Engineer: The target is RimM, a ribosome maturation factor from Bacteroidales. The site is a patch of strands and loops bordered by a helix, and the binder is a 63-residue minibinder.

Target sequence: MITREDCFKVGEVAKTHNLQGEVVITTDSDLLEKYADEPVFLLLDGAPVPFFIADEGLTVRNHTSYIVKFDYVDTLAQAGRLVGCEVLFEKELLEGQEPEESGYDIFELIGFEVKDQVSEETGEVADVADYSGNVVLTVSIMNKEILLPFSENYICKIDFEHSRLLVQIPRELVELN

Starting binder: QFNFKNLDEVITIQLLIFYARGSGYTKELIEYYKEKNPGRKELTVEEVKEIFDEFMKEKEKEQ

Structure prediction before any mutation:
């Protein structure tokens, strides 16, 4: 069935909200709104457990959080069971999307091993930056730091299970740096 | 996937909802679980599947 490797993190259950079982989920993305009708997985005791957002159970709290009512989570005690859980979605929801629109924390890529298909060299993601709406990775590879745009043109695969990024770095980008 | 030794009520209910998604029987299944486990004892994955299977067999008989 579903394993943690099949999922990506979008946020965390920060606290309970009320006596009726609502929780506060912190997240930097709008994926809870986008996929409100899909199962939301919470990491409980090391395993992803599917939860479903109730009808009209999603309220924007502020720029970084939502108030969420899950079906059949109806009491403070039940909601309290969820505090501290990672909030996950299935990676399959990302098919056909730009990588930066997936809802995972792009800064989690810092420290990932990088494998470049063009040079066959390996390296590491040293940093992630947003330049006026353009996400750019700093990749430490071939004794250089290369600025690699985060797009389907250069990012071939993200392997969260092994913390690896498969890329294709054009020689032009290597030579400019 | 679910290598829990025992599943508490919160996890069990969500798994039953997941198993029954799209069926129209979700509420009845949860009530069936509550009737079969009134003390809300932690259950194994196998015991949860047995509850689900028994419920589905009873639904087939009602047809």

Analyst: The structures, and whether each change helps or hurts binding, are computed predictions that no measurement confirms. Every substitution is in the binder, and the residues it touches are the target's.

Engineer: Trial 1 makes F4→N, I11→V and S23→T. What happens?

Analyst: Loop residue F4 touches target L44, D45, A47 and V49, I11 in helix 1 meets L44 and V49, and S23 has no stable partner. The variant scores level with the start, which remains the baseline. N4 loses those contacts and V11 keeps only V49, but a new salt bridge from binder K5 to target D45 may compensate.

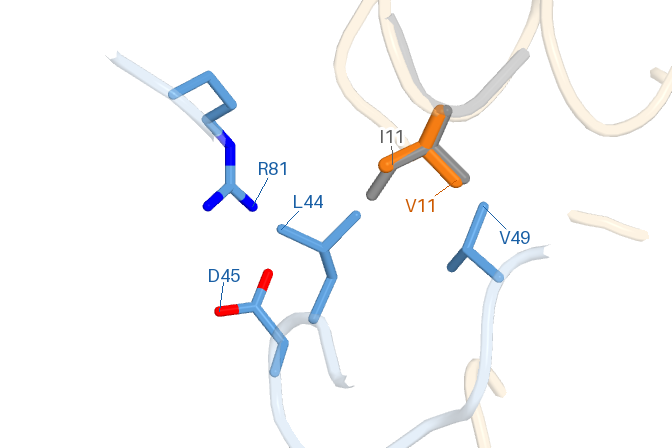
I11→V, with the old side chain gray, the new one orange, and target L44, D45, V49 and R81 blue. The close-ups each come from a single predicted structure, whose polar contacts are dashed; the description keeps to bonds found in a majority of the models.

Engineer: What about F2→S, Q14→E and F18→E?

Analyst: F2 rests on target A47. In helix 1, Q14 touches F51 and hydrogen-bonds to the D71 backbone, while F18 covers P50 and F52. The predicted effect is negative. No reliable pose emerges, though trading aromatic rings for polar or charged groups probably suits this hydrophobic surface poorly.

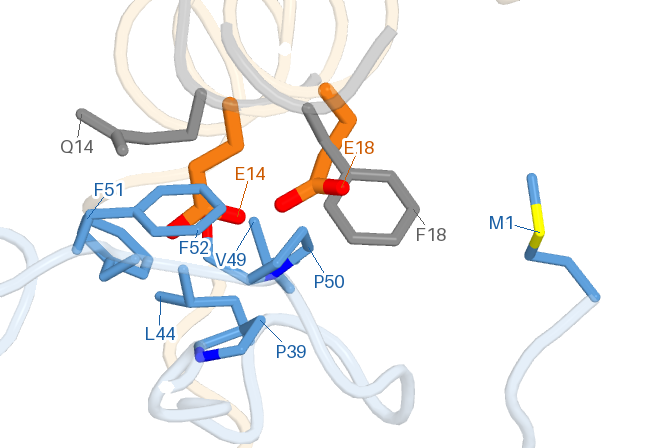
Q14→E and F18→E overlaid on the earlier pose, near target P50, F51 and F52.

Engineer: And I11→V, Q14→W and F18→E?

Analyst: The original residues span target L44, V49 through F52, and D71. This variant comes out behind in the prediction, with its placement uncertain. F18→E recurs, which casts suspicion on it without isolating it.

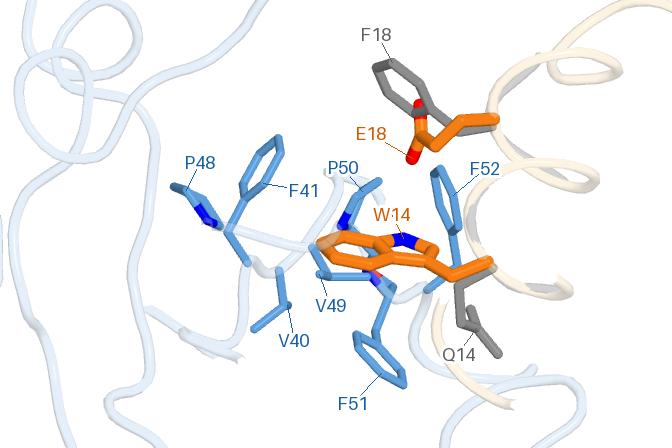
Q14→W and F18→E overlaid on the earlier pose, near target F41, P50, F51 and F52.

Engineer: Trial 4 combines F2→I, I13→A and Q14→M.

Analyst: F2 touches target A47, I13 in helix 1 leans on Y72, and Q14 meets F51 and D71. The set is predicted to impair binding. There is no dependable pose, but alanine offers less packing surface, and methionine cannot donate glutamine's hydrogen bond.

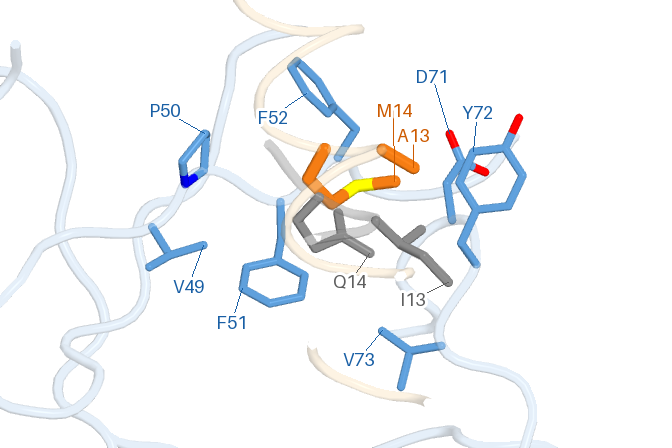
Q14→M and I13→A beside target F51, D71 and Y72.

Engineer: How do K5→M, Q14→H and I17→K fare?

Analyst: Loop residue K5 has no lasting contact, Q14 meets target F51 and D71, and I17 in helix 1 lies against F52 and Y72. The variant scores far above the start and becomes the baseline.

In a shifted pose, H14 nestles against target P50, F51, F52 and D71, hydrogen-bonding to the F52 and D71 backbones. Its ring can both donate and accept hydrogen bonds, which may explain the fit. K17 keeps F52 and forms a salt bridge with D71, while M5 touches Y72 and hydrogen-bonds through its backbone to Q78. Binder V10 also gains target Y72, and F18 gains I2. No single substitution can take the credit.

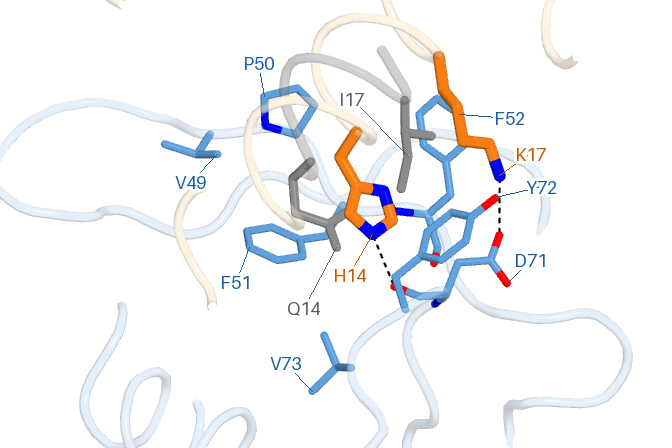
Q14→H and I17→K with target P50, F51, F52, D71 and Y72.

Engineer: Trial 6 brings F2→W, H14→L and F18→Y.

Analyst: F2 now lacks a stable partner, H14 holds its backbone hydrogen bonds, and F18 touches target I2, P39, F41, P50 and F52. Predicted binding is about unchanged, so the baseline stays. L14 loses the hydrogen bonds but lies against F51, F52 and Y72. Y18 keeps the ring's contacts and adds a hydrogen bond to E90, while W2 stays unengaged. Gains and losses may cancel.

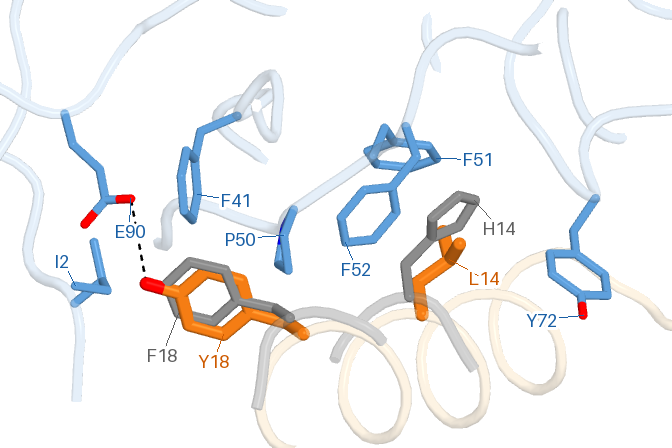
F18→Y and H14→L among target F41, F51, F52, Y72 and E90.

Engineer: What follows from Q1→W, L15→F and K17→F?

Analyst: Q1 has no regular contact, L15 in helix 1 sits on target P50, and K17 engages F52 and D71. The predicted effect is strongly negative, with no trustworthy pose. Phenylalanine cannot form the salt bridge, and a ring at 15 might crowd P50.

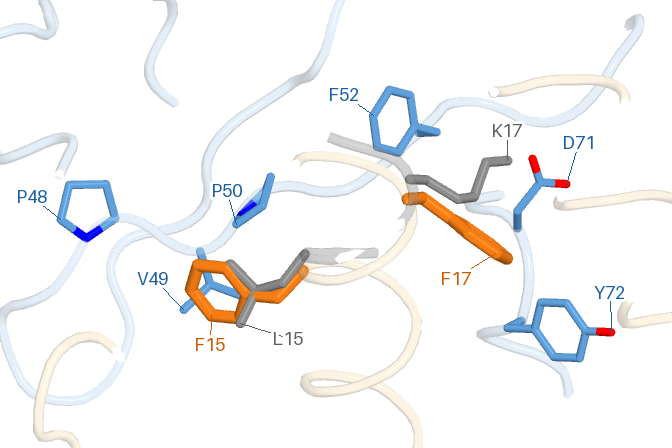
K17→F and L15→F near target P50, F52 and D71.

Engineer: And V10→N, I11→V and I30→A?

Analyst: V10 in helix 1 touches target Y72, I11 touches V49, and I30 in helix 2 grazes Y72. The variant scores far below the baseline and cannot be placed reliably. Polar or smaller side chains plausibly erode the hydrophobic face.

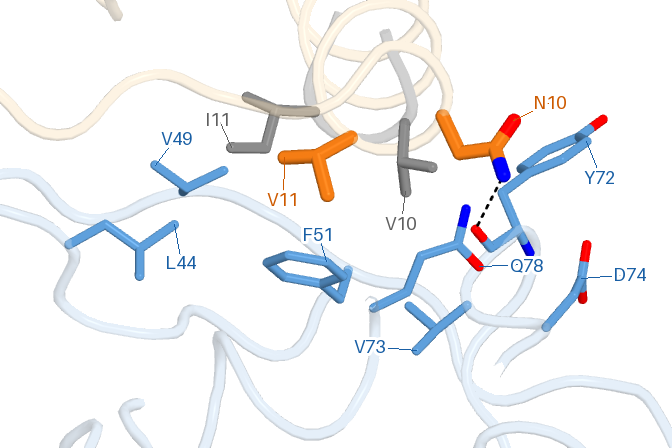
V10→N and I11→V near target V49, Y72 and Q78.

Engineer: Trial 9 has N3→G, L7→V and H14→Q.

Analyst: N3 has no stable partner, loop residue L7 lies against target R81 and L82, and H14 bonds to the F52 and D71 backbones. These substitutions come out behind in the prediction. V7 loses its contacts, and Q14 retains only F51 and the D71 hydrogen bond. G3 brushes target M1 and binder M5 gains L44, apparently without making up the difference.

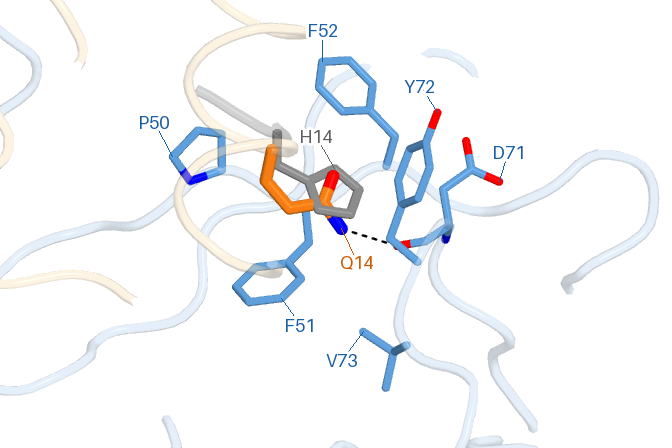
H14→Q beside target F51, F52 and D71.

Engineer: What of N3→E, I13→V and K17→L?

Analyst: N3 is unengaged, I13 touches target Y72, and K17 meets F52 and D71. Together they are predicted to impair binding. V13 and L17 keep Y72 and F52 respectively, and E3 finds no partner, so the missing salt bridge is the likeliest cause.

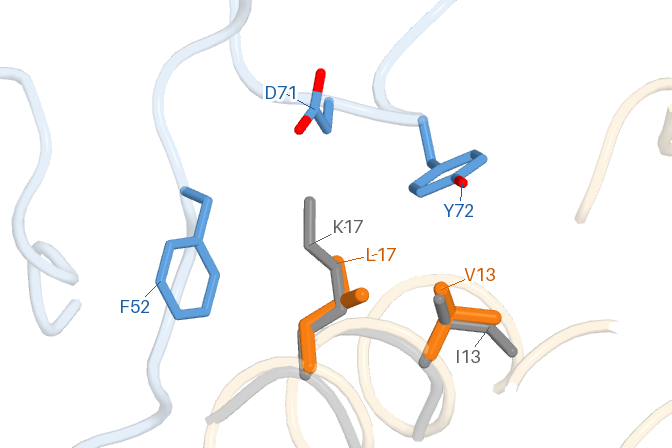
K17→L and I13→V with target F52, D71 and Y72.

Engineer: Next come N6→K, H14→Y and V45→N.

Analyst: Loop residue N6 skims target Q78, H14 links F52 and D71, and V45 in helix 3 grazes M1. The variant comes out far behind in the prediction, without a reliable pose. Tyrosine may fit histidine's space poorly, or asparagine may unsettle helix 3.

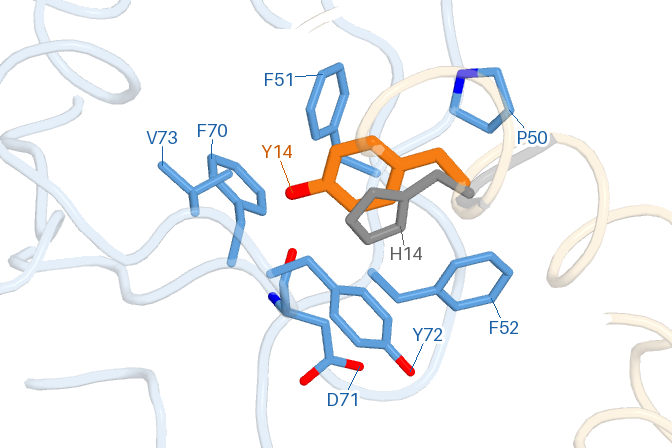
H14→Y overlaid on the earlier pose, near target F51, F52 and D71.

Engineer: How about L7→V, I11→V and H14→Q?

Analyst: L7 touches target R81 and L82, I11 touches V49, and H14 links F52 and D71. This scores below the baseline. V11 keeps V49, but as in trial 9, V7 disengages and Q14 loses the F52 hydrogen bond. Either shared substitution could be responsible.

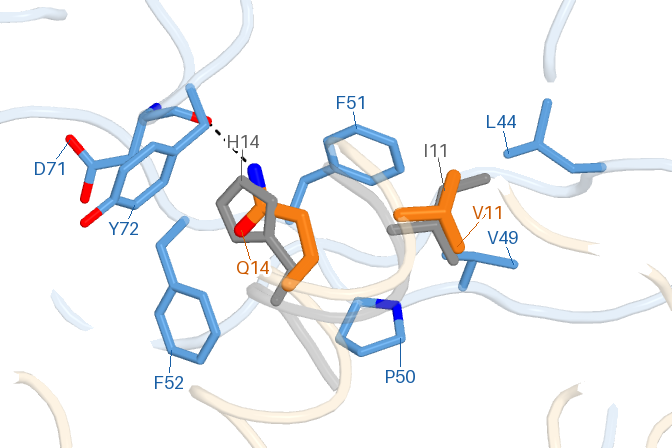
H14→Q and I11→V near target V49, F51, F52 and D71.

Engineer: Trial 13 makes N3→R, H14→M and R21→Y.

Analyst: N3 has no partner, H14 bonds to the target backbone, and loop residue R21 forms a salt bridge with target E90. The predicted effect is large and negative. The pose is uncertain, but the new side chains can reproduce neither histidine's hydrogen bonding nor the charge pair, which may explain it.

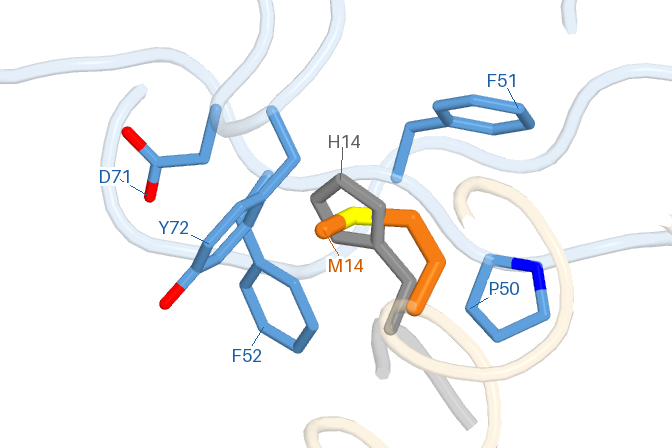
H14→M beside target F51, F52 and D71.

Engineer: And N6→T, D8→Q and V10→L?

Analyst: N6 and D8 lightly touch target Q78 and R81 respectively, and V10 rests on Y72. The set is predicted to impair binding severely, leaving no dependable pose. Alongside trial 8, this suggests that position 10 prefers a compact hydrophobic residue, though neither trial isolates it.

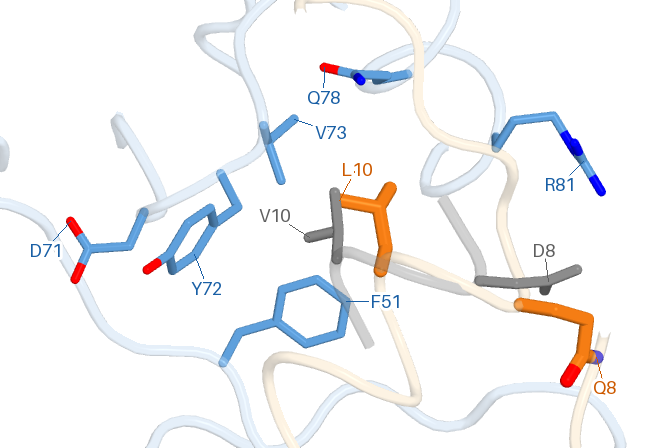
V10→L and D8→Q near target Y72, Q78 and R81.

Engineer: What do L7→V, I13→E and F18→Y do?

Analyst: L7 touches target R81 and L82, I13 touches Y72, and F18 meets I2, P39, F41, P50 and F52. The predicted effect is positive, and this becomes the baseline. V7 disengages, E13 still lies on Y72, and Y18 keeps all but I2, with no E90 hydrogen bond this time. Binder M5 gains target L44 and V49, and H14 gains Y72. That added packing may help, though the substituted residues' own contacts do not explain the gain. Since L7→V is tolerated here, H14→Q looks the likelier problem in trials 9 and 12.

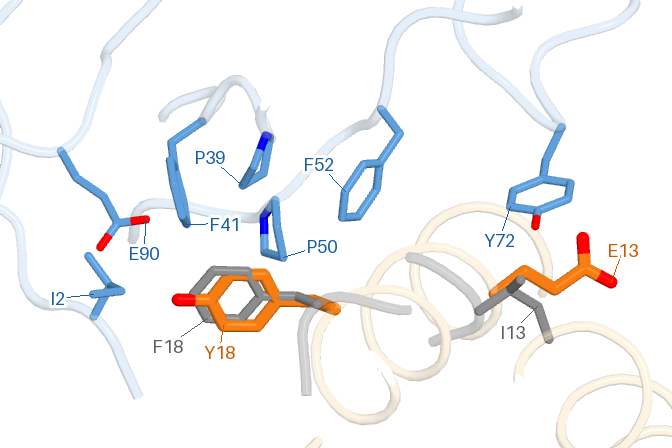
F18→Y and I13→E with target P39, F41, P50, F52 and Y72.

Engineer: Trial 16 combines L16→I, Y33→F and E58→L.

Analyst: These sit in helices 1, 2 and 3, none in sustained contact with the target. The variant scores far below the baseline. The replacements also stay off the target, yet the pose moves. Binder F2 loses target M1 and A47, M5 trades L44 for Y72 and Q78, and V7 gains R81. Altered packing within the binder is a possible cause, but the contacts do not settle it.

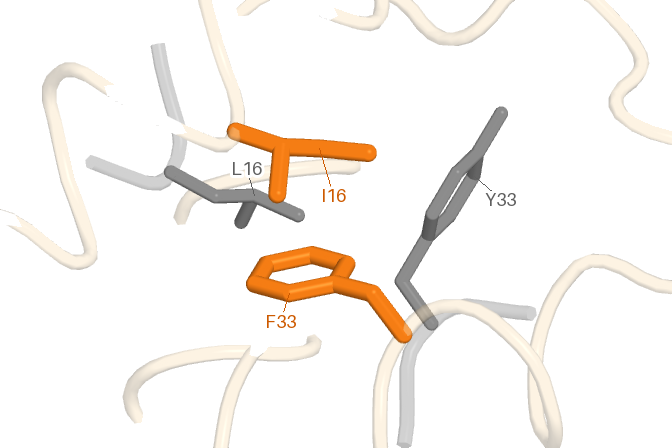
L16→I and Y33→F, with the old binder overlaid on the new pose and no target residue close enough to draw.

Engineer: Which design is best overall?

Analyst: The one from trial 15, carrying K5→M, L7→V, I13→E, Q14→H, I17→K and F18→Y. It comes out far ahead of the start in the prediction, with a confidently modelled interface.

Final binder: QFNFMNVDEVITEHLLKYYARGSGYTKELIEYYKEKNPGRKELTVEEVKEIFDEFMKEKEKEQ

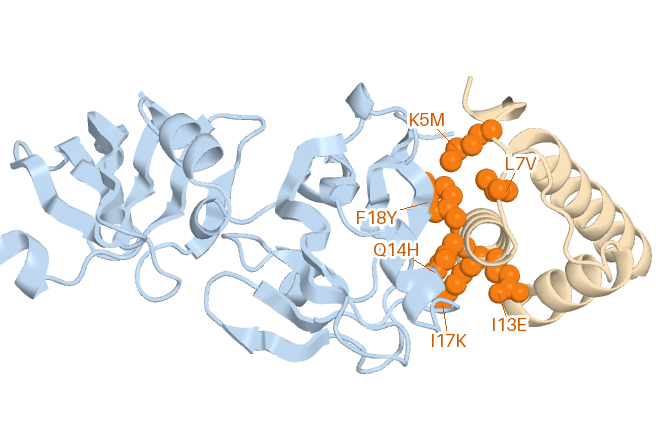
The final complex, with the target pale blue, the binder pale orange, and side chains that differ from the start as orange spheres.

Engineer: So what does this target want from a binder?

Analyst: The predictions favor an interface carried by helix 1. They favor histidine at 14 to bond with the target's F52 and D71 backbones, lysine at 17 to pair with D71, and an aromatic ring at 18 over P39, F41, P50 and F52. Around these, hydrophobic binder residues M5, V10, I11 and L15 cover target L44, V49, P50 and Y72, while position 13 tolerates glutamate.

They argue against glutamate at 18, losing the charge at 17, and polar or larger residues at 10. At 14, only leucine appears in a variant that matches histidine's result. Even helix positions away from the target call for caution. All of these preferences are inferred from substitutions made in groups.